The target is a Bacteroidota protein containing a transcription elongation factor GreA/GreB C-terminal domain.

Target sequence: MIDKTAYIDSIIQKLKLQLAELEAELNSIDEEIGNETKSSAGDKFETSREMMSQVRARVGERIEAIAMQLRNINQVEKQLNVVQHGALVKSNRGFFFFGLAIEKHHFEGNPVFNLSIHSPIGQAFANKTKGDEIDFRGNMYQLIDIA

Starting binder, a 65-residue minibinder: MTLDEKIIEYIDYIVIVATPEEATFNVRSKLLEYFDPDSPEFKKFWKIFEKKLKKNQKLHEKEKQ

Modelled complex:
Amino acid sequence: MIDKTAYIDSIIQKLKLQLAELEAELNSIDEEIGNETKSSAGDKFETSREMMSQVRARVGERIEAIAMQLRNINQVEKQLNVVQHGALVKSNRGFFFFGLAIEKHHFEGNPVFNLSIHSPIGQAFANKTKGDEIDFRGNMYQLIDIA
Amino acid sequence: MTLDEKIIEYIDYIVIVATPEEATFNVRSKLLEYFDPDSPEFKKFWKIFEKKLKKNQKLHEKEKQ
Repeated sequence: MIDKTAYIDSIIQKLKLQLAELEAELNSIDEEIGNETKSSAGDKFETSREMMSQVRARVGERIEAIAMQLRNINQVEKQLNVVQHGALVKSNRGFFFFGLAIEKHHFEGNPVFNLSIHSPIGQAFANKTKGDEIDFRGNMYQLIDIA
Repeated sequence: MTLDEKIIEYIDYIVIVATPEEATFNVRSKLLEYFDPDSPEFKKFWKIFEKKLKKNQKLHEKEKQ
């Protein structure tokens, strides 16, 4: 079994880095808006300000998405023995982390699949314990360990 | 692998591992990394996502029986 606390920390660090990059982008946009405000050019100023406001809104949406992911992972219990929200599962077909639904993440040479317990595959795994077998859409999974 | 293929692979993955609400949020965020929301590219992938999400929801409803 991989170290659950270390895995969760690696995901949190990845998300925080992405957030910091987006926040830096937002600050750069806000500086550009401030510079445009000092110009009193009519039509050009209005068009440029609308464009930057739209770009700012898109960056803000991406920030909010990451903030939601961070909130979800912060509510994960450290040790579990049943497949539920926040469980880390070792199976014959790889590692599964039921804390949040994001792209697969490599940790210490192991690919880990991140998913929601409420998703289609999450519901197939829900409430299973060590030694259980699961068939999800023709794929067979054997649960080797749960943390 | 092309960008288009990477986006389709991501959509195929996210509809299975996320709830509809989470999938909607995550796909929108992913597409905004590459495309303006008014762009033809964004609209194309959004339609593909909606179709795949609907298909996956139907499969999931059958699995609940």

The site includes a helical face of the target (Arg58 to Asn72), the stretches Ala101 to Lys104 and Phe113 to Gln123, and Phe136 and Arg137. All structures and binding outcomes here are predictions, with no affinity measurements behind them. Each design is made from and compared with the working design, initially the starting binder. Mutated residues belong to the binder and their contact partners to the target.

## Design 1: D36P

Asp36, in a binder loop, forms a salt bridge with target Arg58. Replacing it with proline leaves predicted binding about the same, and the mutation is not kept. Proline only grazes Arg58, so this charge pair appears dispensable.

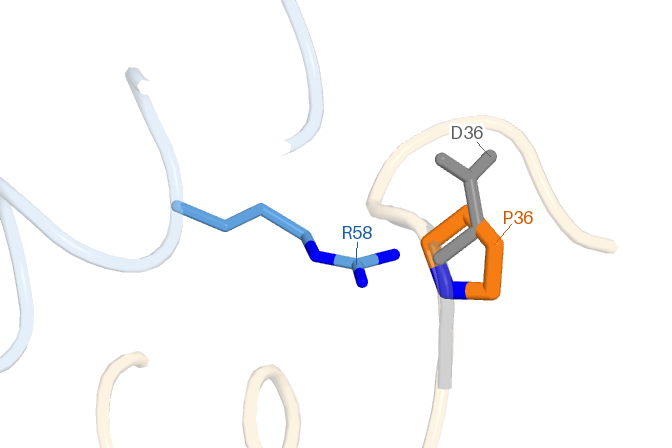
D36P beside Arg58, with the old side chain in gray, the new one in orange and target residues in blue. Here and below, any dashes link polar atoms that lie close in one sampled model; a bond that most other predictions lack is treated as absent in the text.

## Design 2: V15I, A18E, E33N

Val15 in helix 1 brushes Pro120, and Glu33 in helix 2 rests against Arg62. Ala18, in the intervening loop, lies lightly against Ala101, Ser116, Ser119 and Pro120. The design is a far poorer predicted binder and is dropped. It has no reliable modelled placement, so contacts cannot explain the loss, though glutamate may be too large for Ala18's niche.

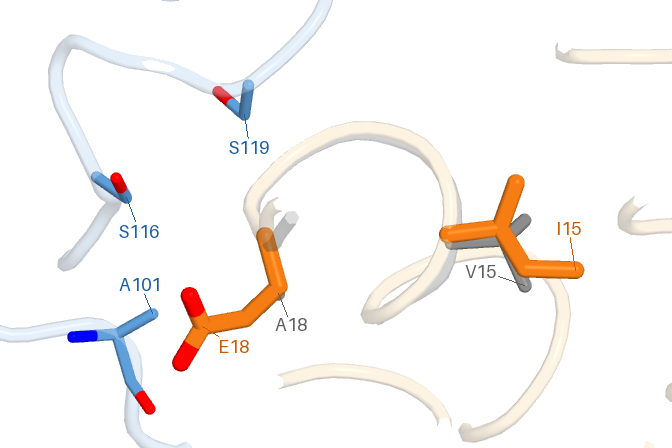
A18E and V15I near target Ala101, Ser116 and Ser119.

## Design 3: I14V

Ile14 in helix 1 makes marginal contact with Ala101. Shortening it has no clear effect on predicted binding, and isoleucine stays. Valine keeps no persistent contact and binder Glu33 leaves Arg62, suggesting that neither contact contributes much.

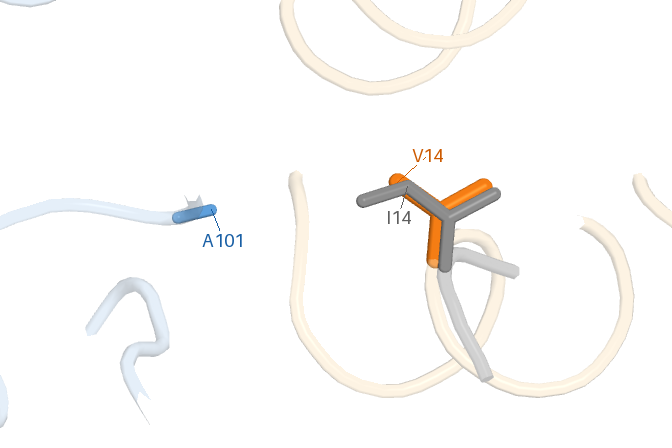
I14V near target Ala101.

## Design 4: A18L, K30H, L59Y

Ala18 occupies its niche by Ser116, Lys30 in helix 2 pairs with Glu103, and Leu59 in helix 3 leans on Arg137. The mutations are predicted to impair binding severely and are discarded. The binder's position is too uncertain to assign contacts. Crowding at 18 and a lost charge at 30 are both possible causes.

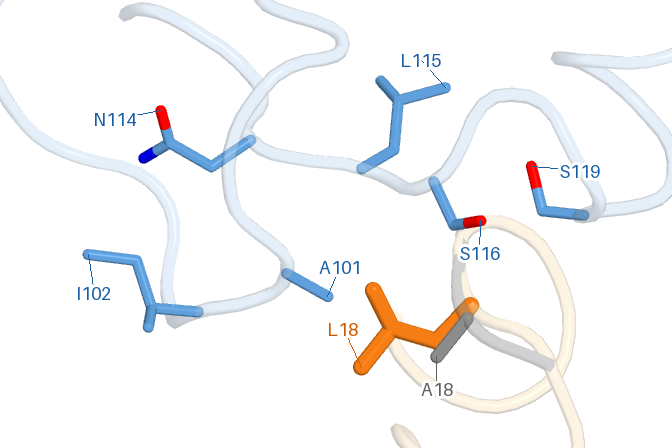
A18L among target Ala101, Ile102, Asn114, Leu115, Ser116 and Ser119.

## Design 5: R28N, N56D, E63S

Arg28 in helix 2 forms a salt bridge with Glu61. In helix 3, Asn56 hydrogen-bonds to Arg137 and Glu63 pairs with its charge. The result, a much poorer predicted binder, is set aside. Asp56 gains a salt bridge to Arg137, but Asn28 and Ser63 disengage, and binder Ile16 and Leu32 lose contact with Ile121 and Glu61, respectively. The new charge pair apparently cannot offset these losses.

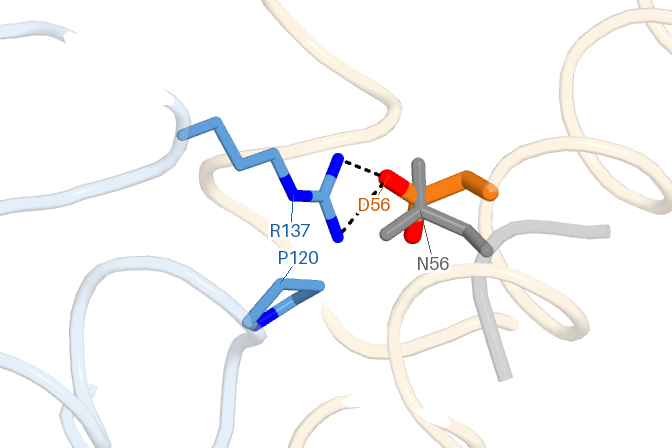
N56D beside target Pro120 and Arg137.

## Design 6: A18Q, T19R, L59T

Ala18 sits near Ala101, its loop neighbor Thr19 touches His118, and Leu59 touches Arg137. Together the mutations are predicted to impair binding greatly, and none is retained. Gln18 hydrogen-bonds to the Ala101 backbone, while Arg19 and Thr59 keep the old partners. However, binder Tyr13 loses its bond to the Ile102 backbone while gaining contact with Phe113, and binder Ile16 leaves Ile121 and Phe136. The bulkier loop may displace helix 1.

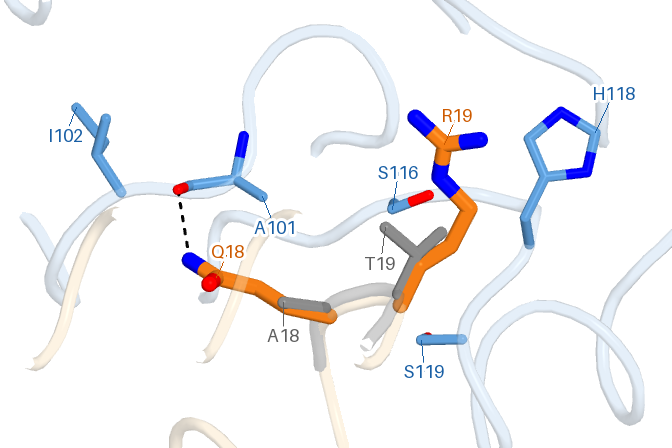
A18Q and T19R near target Ala101, Ser116, His118 and Ser119.

## Design 7: Y10R, I16R, V17A

In helix 1, Tyr10 lies against Glu103. Ile16 contacts Ile121 and Phe136, Val17 contacts Leu115, and their backbones hydrogen-bond to Ser116, Ser119 and Ile121. This is a far poorer predicted binder and is not pursued. Arg10 gains a salt bridge to Glu103 and Ala17 preserves valine's interactions, but Arg16 loses both the backbone bonds and the nonpolar contacts. A charge on this hydrophobic patch is the likeliest cause.

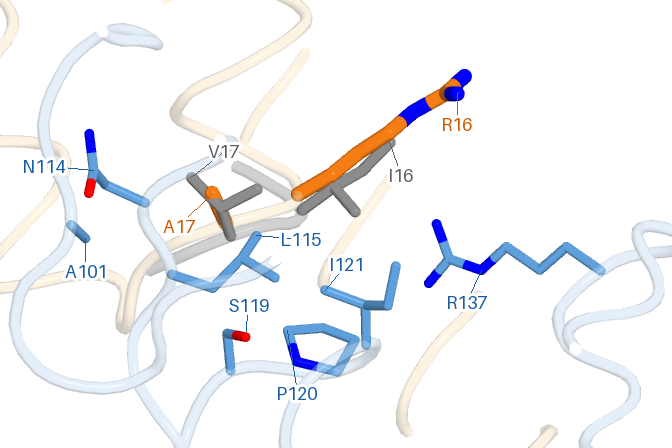
V17A and I16R near target Leu115, Ser119, Pro120, Ile121 and Arg137.

## Design 8: N56S

Asn56 hydrogen-bonds to Arg137. Serine here is predicted to improve binding, and this becomes the working design. Ser56 keeps a hydrogen bond to Arg137 and adds one involving the backbone, perhaps because the shorter side chain allows a closer approach. Elsewhere, binder Tyr13 gains contact with Phe113 and binder Ile16 loses contact with Ile121.

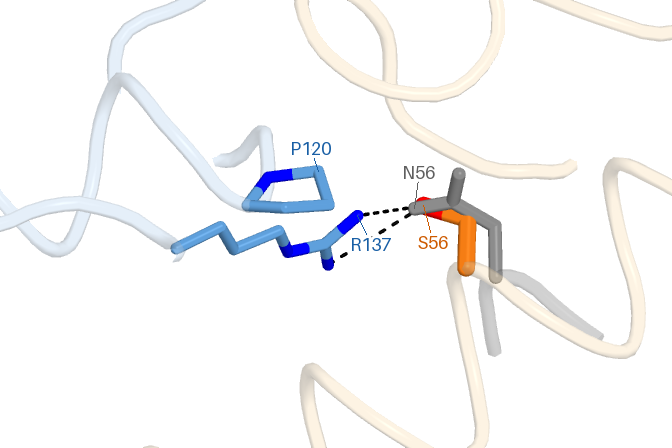
N56S beside target Pro120 and Arg137.

## Design 9: Y10F, V17A, S56A

Tyr10 contacts Glu103, Val17 contacts Leu115, and Ser56 bonds to Arg137. Predicted binding is essentially unchanged, so the working design stands. Phe10 and Ala17 keep the earlier interactions, although binder Tyr13 loses its hold on Ile102 and Glu103. Ala56 retains the backbone bond to Arg137, suggesting that small size matters more here than a hydroxyl.

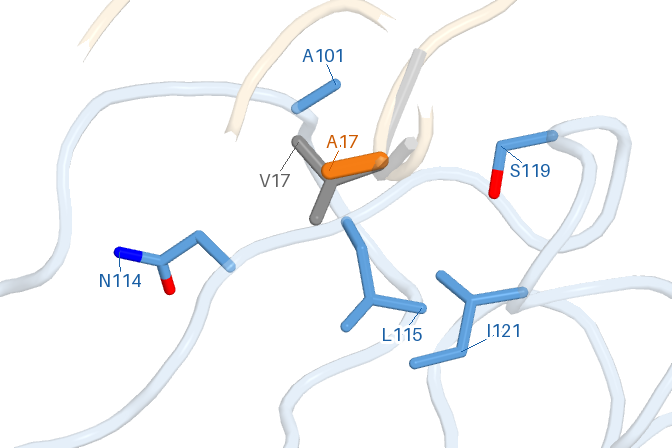
V17A near target Leu115, Ser119 and Ile121.

## Design 10: E22D, K30R, Q57L

In the working design, Glu22 in helix 2 skims Ala101 and Ser116, Lys30 pairs with Glu103, and Gln57 in helix 3 skims Pro120. The design is a poorer predicted binder and is dropped. Arg30 keeps the salt bridge, while Asp22 and Leu57 make no lasting contact. Binder Ser29 gains a bond to Arg62 and Tyr13 leaves Phe113. These modest shifts do not clearly explain the decline.

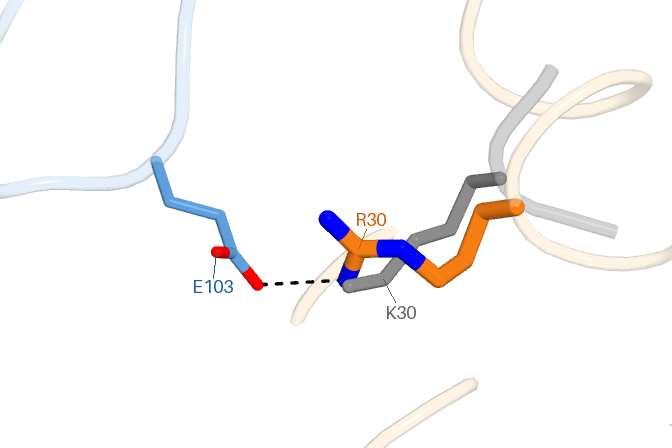
K30R beside target Glu103.

## Design 11: N26M, S29Q, E63W

In helix 2, Asn26 hydrogen-bonds to Gln69 and the Ala101 backbone, and Ser29 brushes Arg62 and Ala65. Glu63 pairs with Arg137. Predicted binding holds about level, and the mutations are not adopted. Met26 rests on Ala101, Gln29 grazes Arg58 and Glu61, and Trp63 reaches Ala124. New nonpolar contacts may compensate for the lost polar ones.

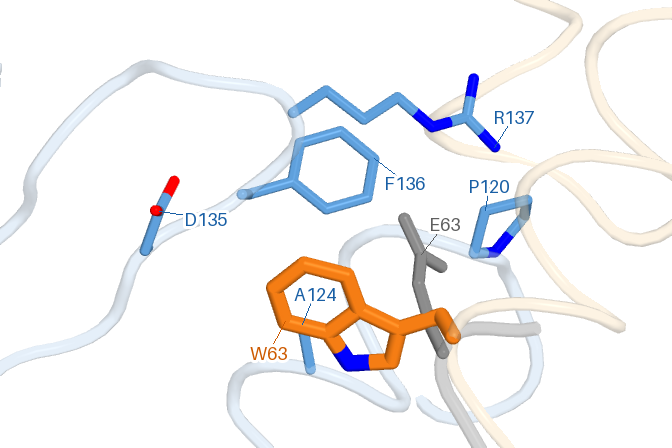
E63W near target Pro120, Ala124, Phe136 and Arg137.

## Design 12: L32V, L59M, E63N

Leu32 in helix 2 lies against Arg58 and Glu61, while Leu59 and Glu63 both engage Arg137. The combination is predicted to impair binding and is discarded. Val32 exchanges Glu61 for Arg62, Met59 stays on Arg137, and Asn63 disengages. Losing the salt bridge without a replacement contact may contribute, as may the smaller side chain at 32.

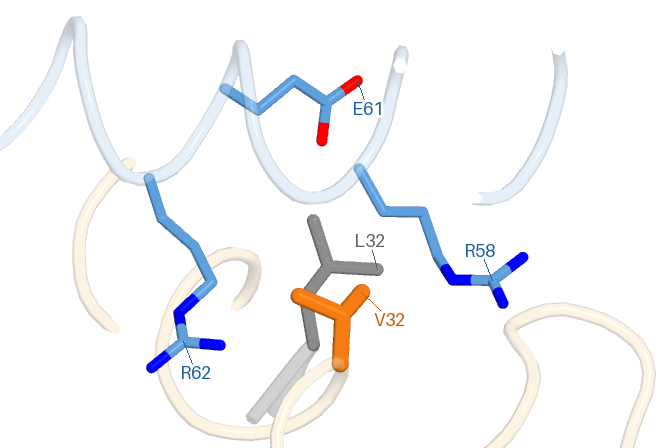
L32V against target Arg58, Glu61 and Arg62.

## Design 13: F25Y, P37K, L59A

Phe25 in helix 2 contacts Ala65, loop residue Pro37 contacts Arg58, and Leu59 contacts Arg137. The design is a comparable predicted binder and is not carried forward. Tyr25 shifts to Met68, while Lys37 and Ala59 only brush Glu61 and Arg137, respectively. The close contacts of Pro37 and Leu59 therefore seem nonessential.

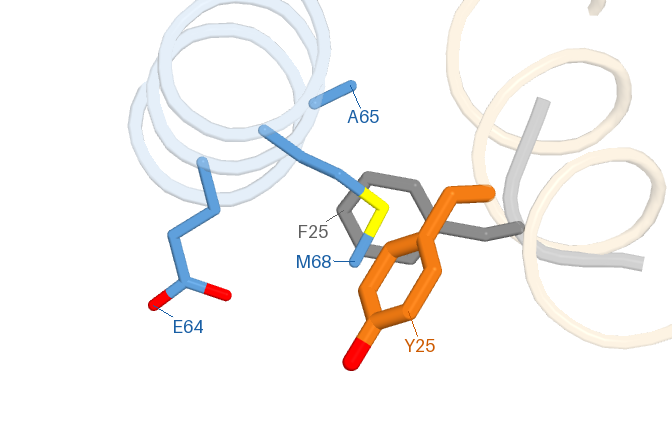
F25Y near target Glu64, Ala65 and Met68.

## Design 14: F25V, Q57I, E63L

Phe25 rests on Ala65, Gln57 grazes Pro120, and Glu63 pairs with Arg137. A poorer predicted binder results, and the working design stays. Val25 reaches both Ala65 and Met68, but Ile57 has no stable partner and Leu63 scarcely reaches Arg137. The losses in helix 3 are a plausible cause.

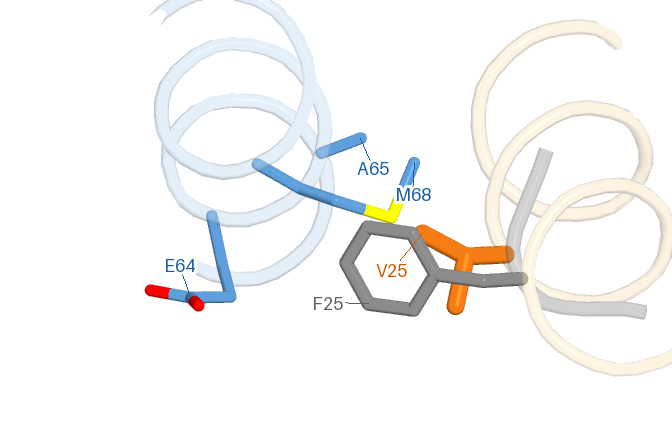
F25V near target Glu64, Ala65 and Met68.

## Design 15: V17T, F25I, H60F

Val17 touches Leu115 and bonds through its backbone to Ser116 and Ser119. Phe25 touches Ala65, and His60 in helix 3 lies against Pro120 and Gln123. This is a better predicted binder and becomes the working design, with Ser56 retained. Thr17 preserves valine's interactions, Ile25 spans Ala65 and Met68, and Phe60 adds Ser119 to histidine's partners. Fuller nonpolar coverage may explain the gain, but no mutation can be credited individually.

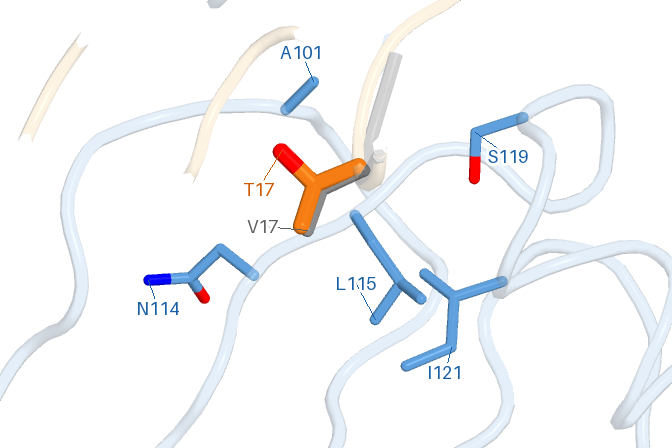
V17T near target Leu115, Ser119 and Ile121.

## Design 16: Y10W

Tyr10 lies against Glu103. Tryptophan makes little difference to predicted binding and is not kept. Its larger ring also reaches Ile102, but extra aromatic surface seems to add little here.

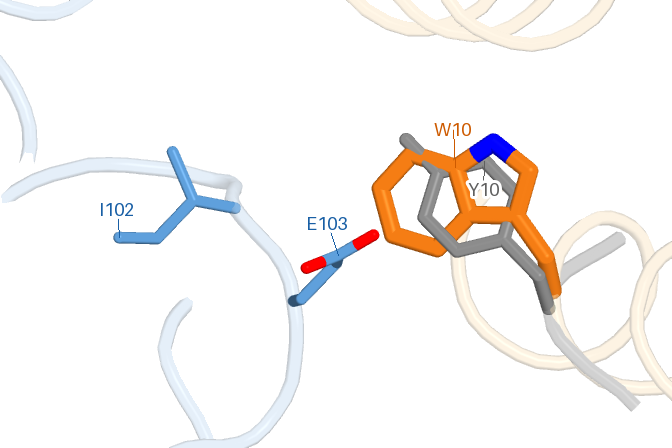
Y10W beside target Ile102 and Glu103.

## Design 17: I16V

Ile16 touches Phe136, and its backbone bonds to Ser119 and Ile121. With valine, predicted binding is similar, and isoleucine remains. Val16 keeps all these interactions, so a smaller branched hydrophobic residue appears sufficient.

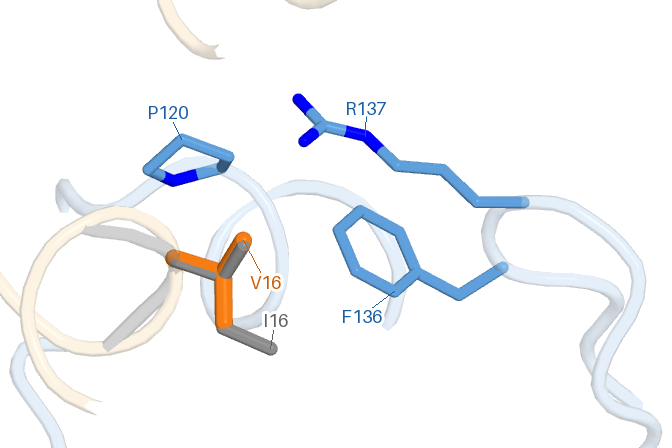
I16V near target Pro120, Phe136 and Arg137.

## Design 18: N26D, R28E, L59F

Asn26 bonds to Gln69 and Ala101, Arg28 pairs with Glu61, and Leu59 contacts Arg137. These mutations are predicted to impair binding and are dropped. Phe59 stays on Arg137, but Asp26 disengages, and Glu28 touches Arg58 while sitting close to the like-charged Glu61. Binder Ile25 loses Met68, and Leu32 loses Glu61 and Arg62. Repulsion may be loosening helix 2.

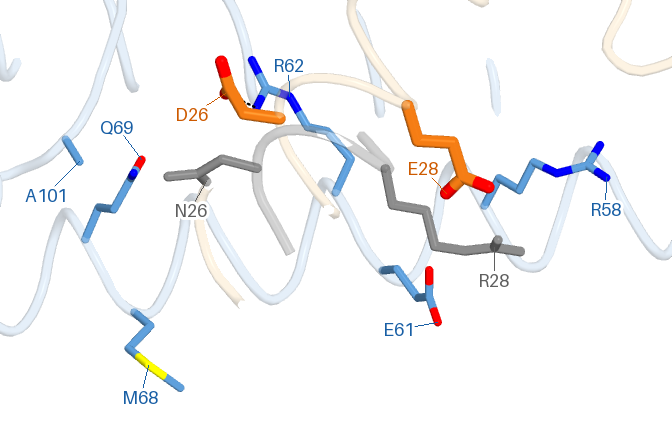
N26D and R28E near target Arg58, Glu61, Gln69 and Ala101.

## Design 19: A18L, I25T, E63M

Ala18 sits lightly in its niche, Ile25 covers Ala65 and Met68, and Glu63 pairs with Arg137. The design is a much poorer predicted binder and is discarded. Leu18 presses against Ala101, Thr25 loses its contacts, and Met63 only grazes Pro120. Binder Tyr13 and Asn26 lose their bonds to Ile102 and Gln69, respectively. Crowding at 18 and polarity at 25 may both contribute.

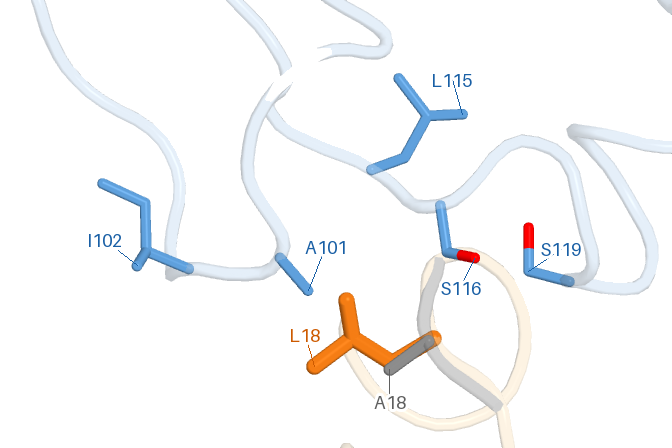
A18L among target Ala101, Ile102, Leu115, Ser116 and Ser119.

## Final design and site preferences

Design 15 is the best overall. It carries V17T, F25I, N56S and H60F and is a far better predicted binder than the start, with a confidently modelled interface.

Final sequence: MTLDEKIIEYIDYIVITATPEEATINVRSKLLEYFDPDSPEFKKFWKIFEKKLKKSQKLFEKEKQ

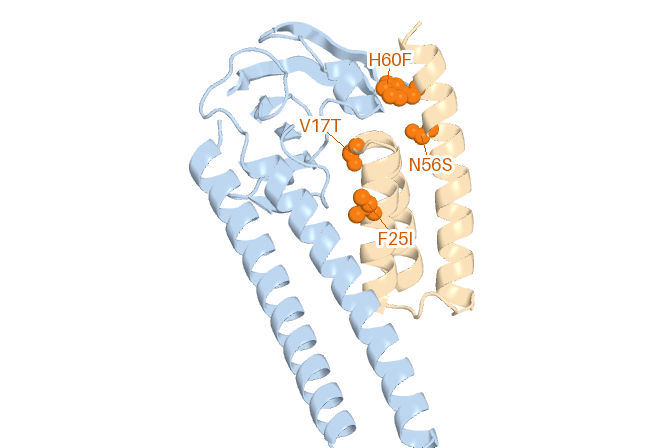
The final complex, with the target in pale blue, the binder in pale orange and side chains that differ from the start as orange spheres.

The predictions favor a binder whose backbone at positions 16 and 17 hydrogen-bonds to target Ser116, Ser119 and Ile121. Position 16 suits isoleucine or valine against Phe136, while 17 accepts valine, alanine or threonine. Nearby, an aromatic residue at 10 meets Glu103, and Tyr13, never varied, bonds to Ile102 and Asn114.

In helix 2, the predictions favor a hydrophobic side chain at 25 over Ala65 and Met68, arginine at 28 facing Glu61, and leucine at 32. In helix 3, they favor a small residue at 56 beside Arg137, the only gain traced to a single mutation, and are compatible with phenylalanine at 60 over Pro120. Position 63 seems to need a firm contact, either glutamate with Arg137 or tryptophan with Ala124.

The features to avoid are inferred from combined mutations: anything larger than alanine at 18, arginine at 16, threonine at 25, loss or reversal of the charge at 28, and replacements at 63 that leave it without a close partner.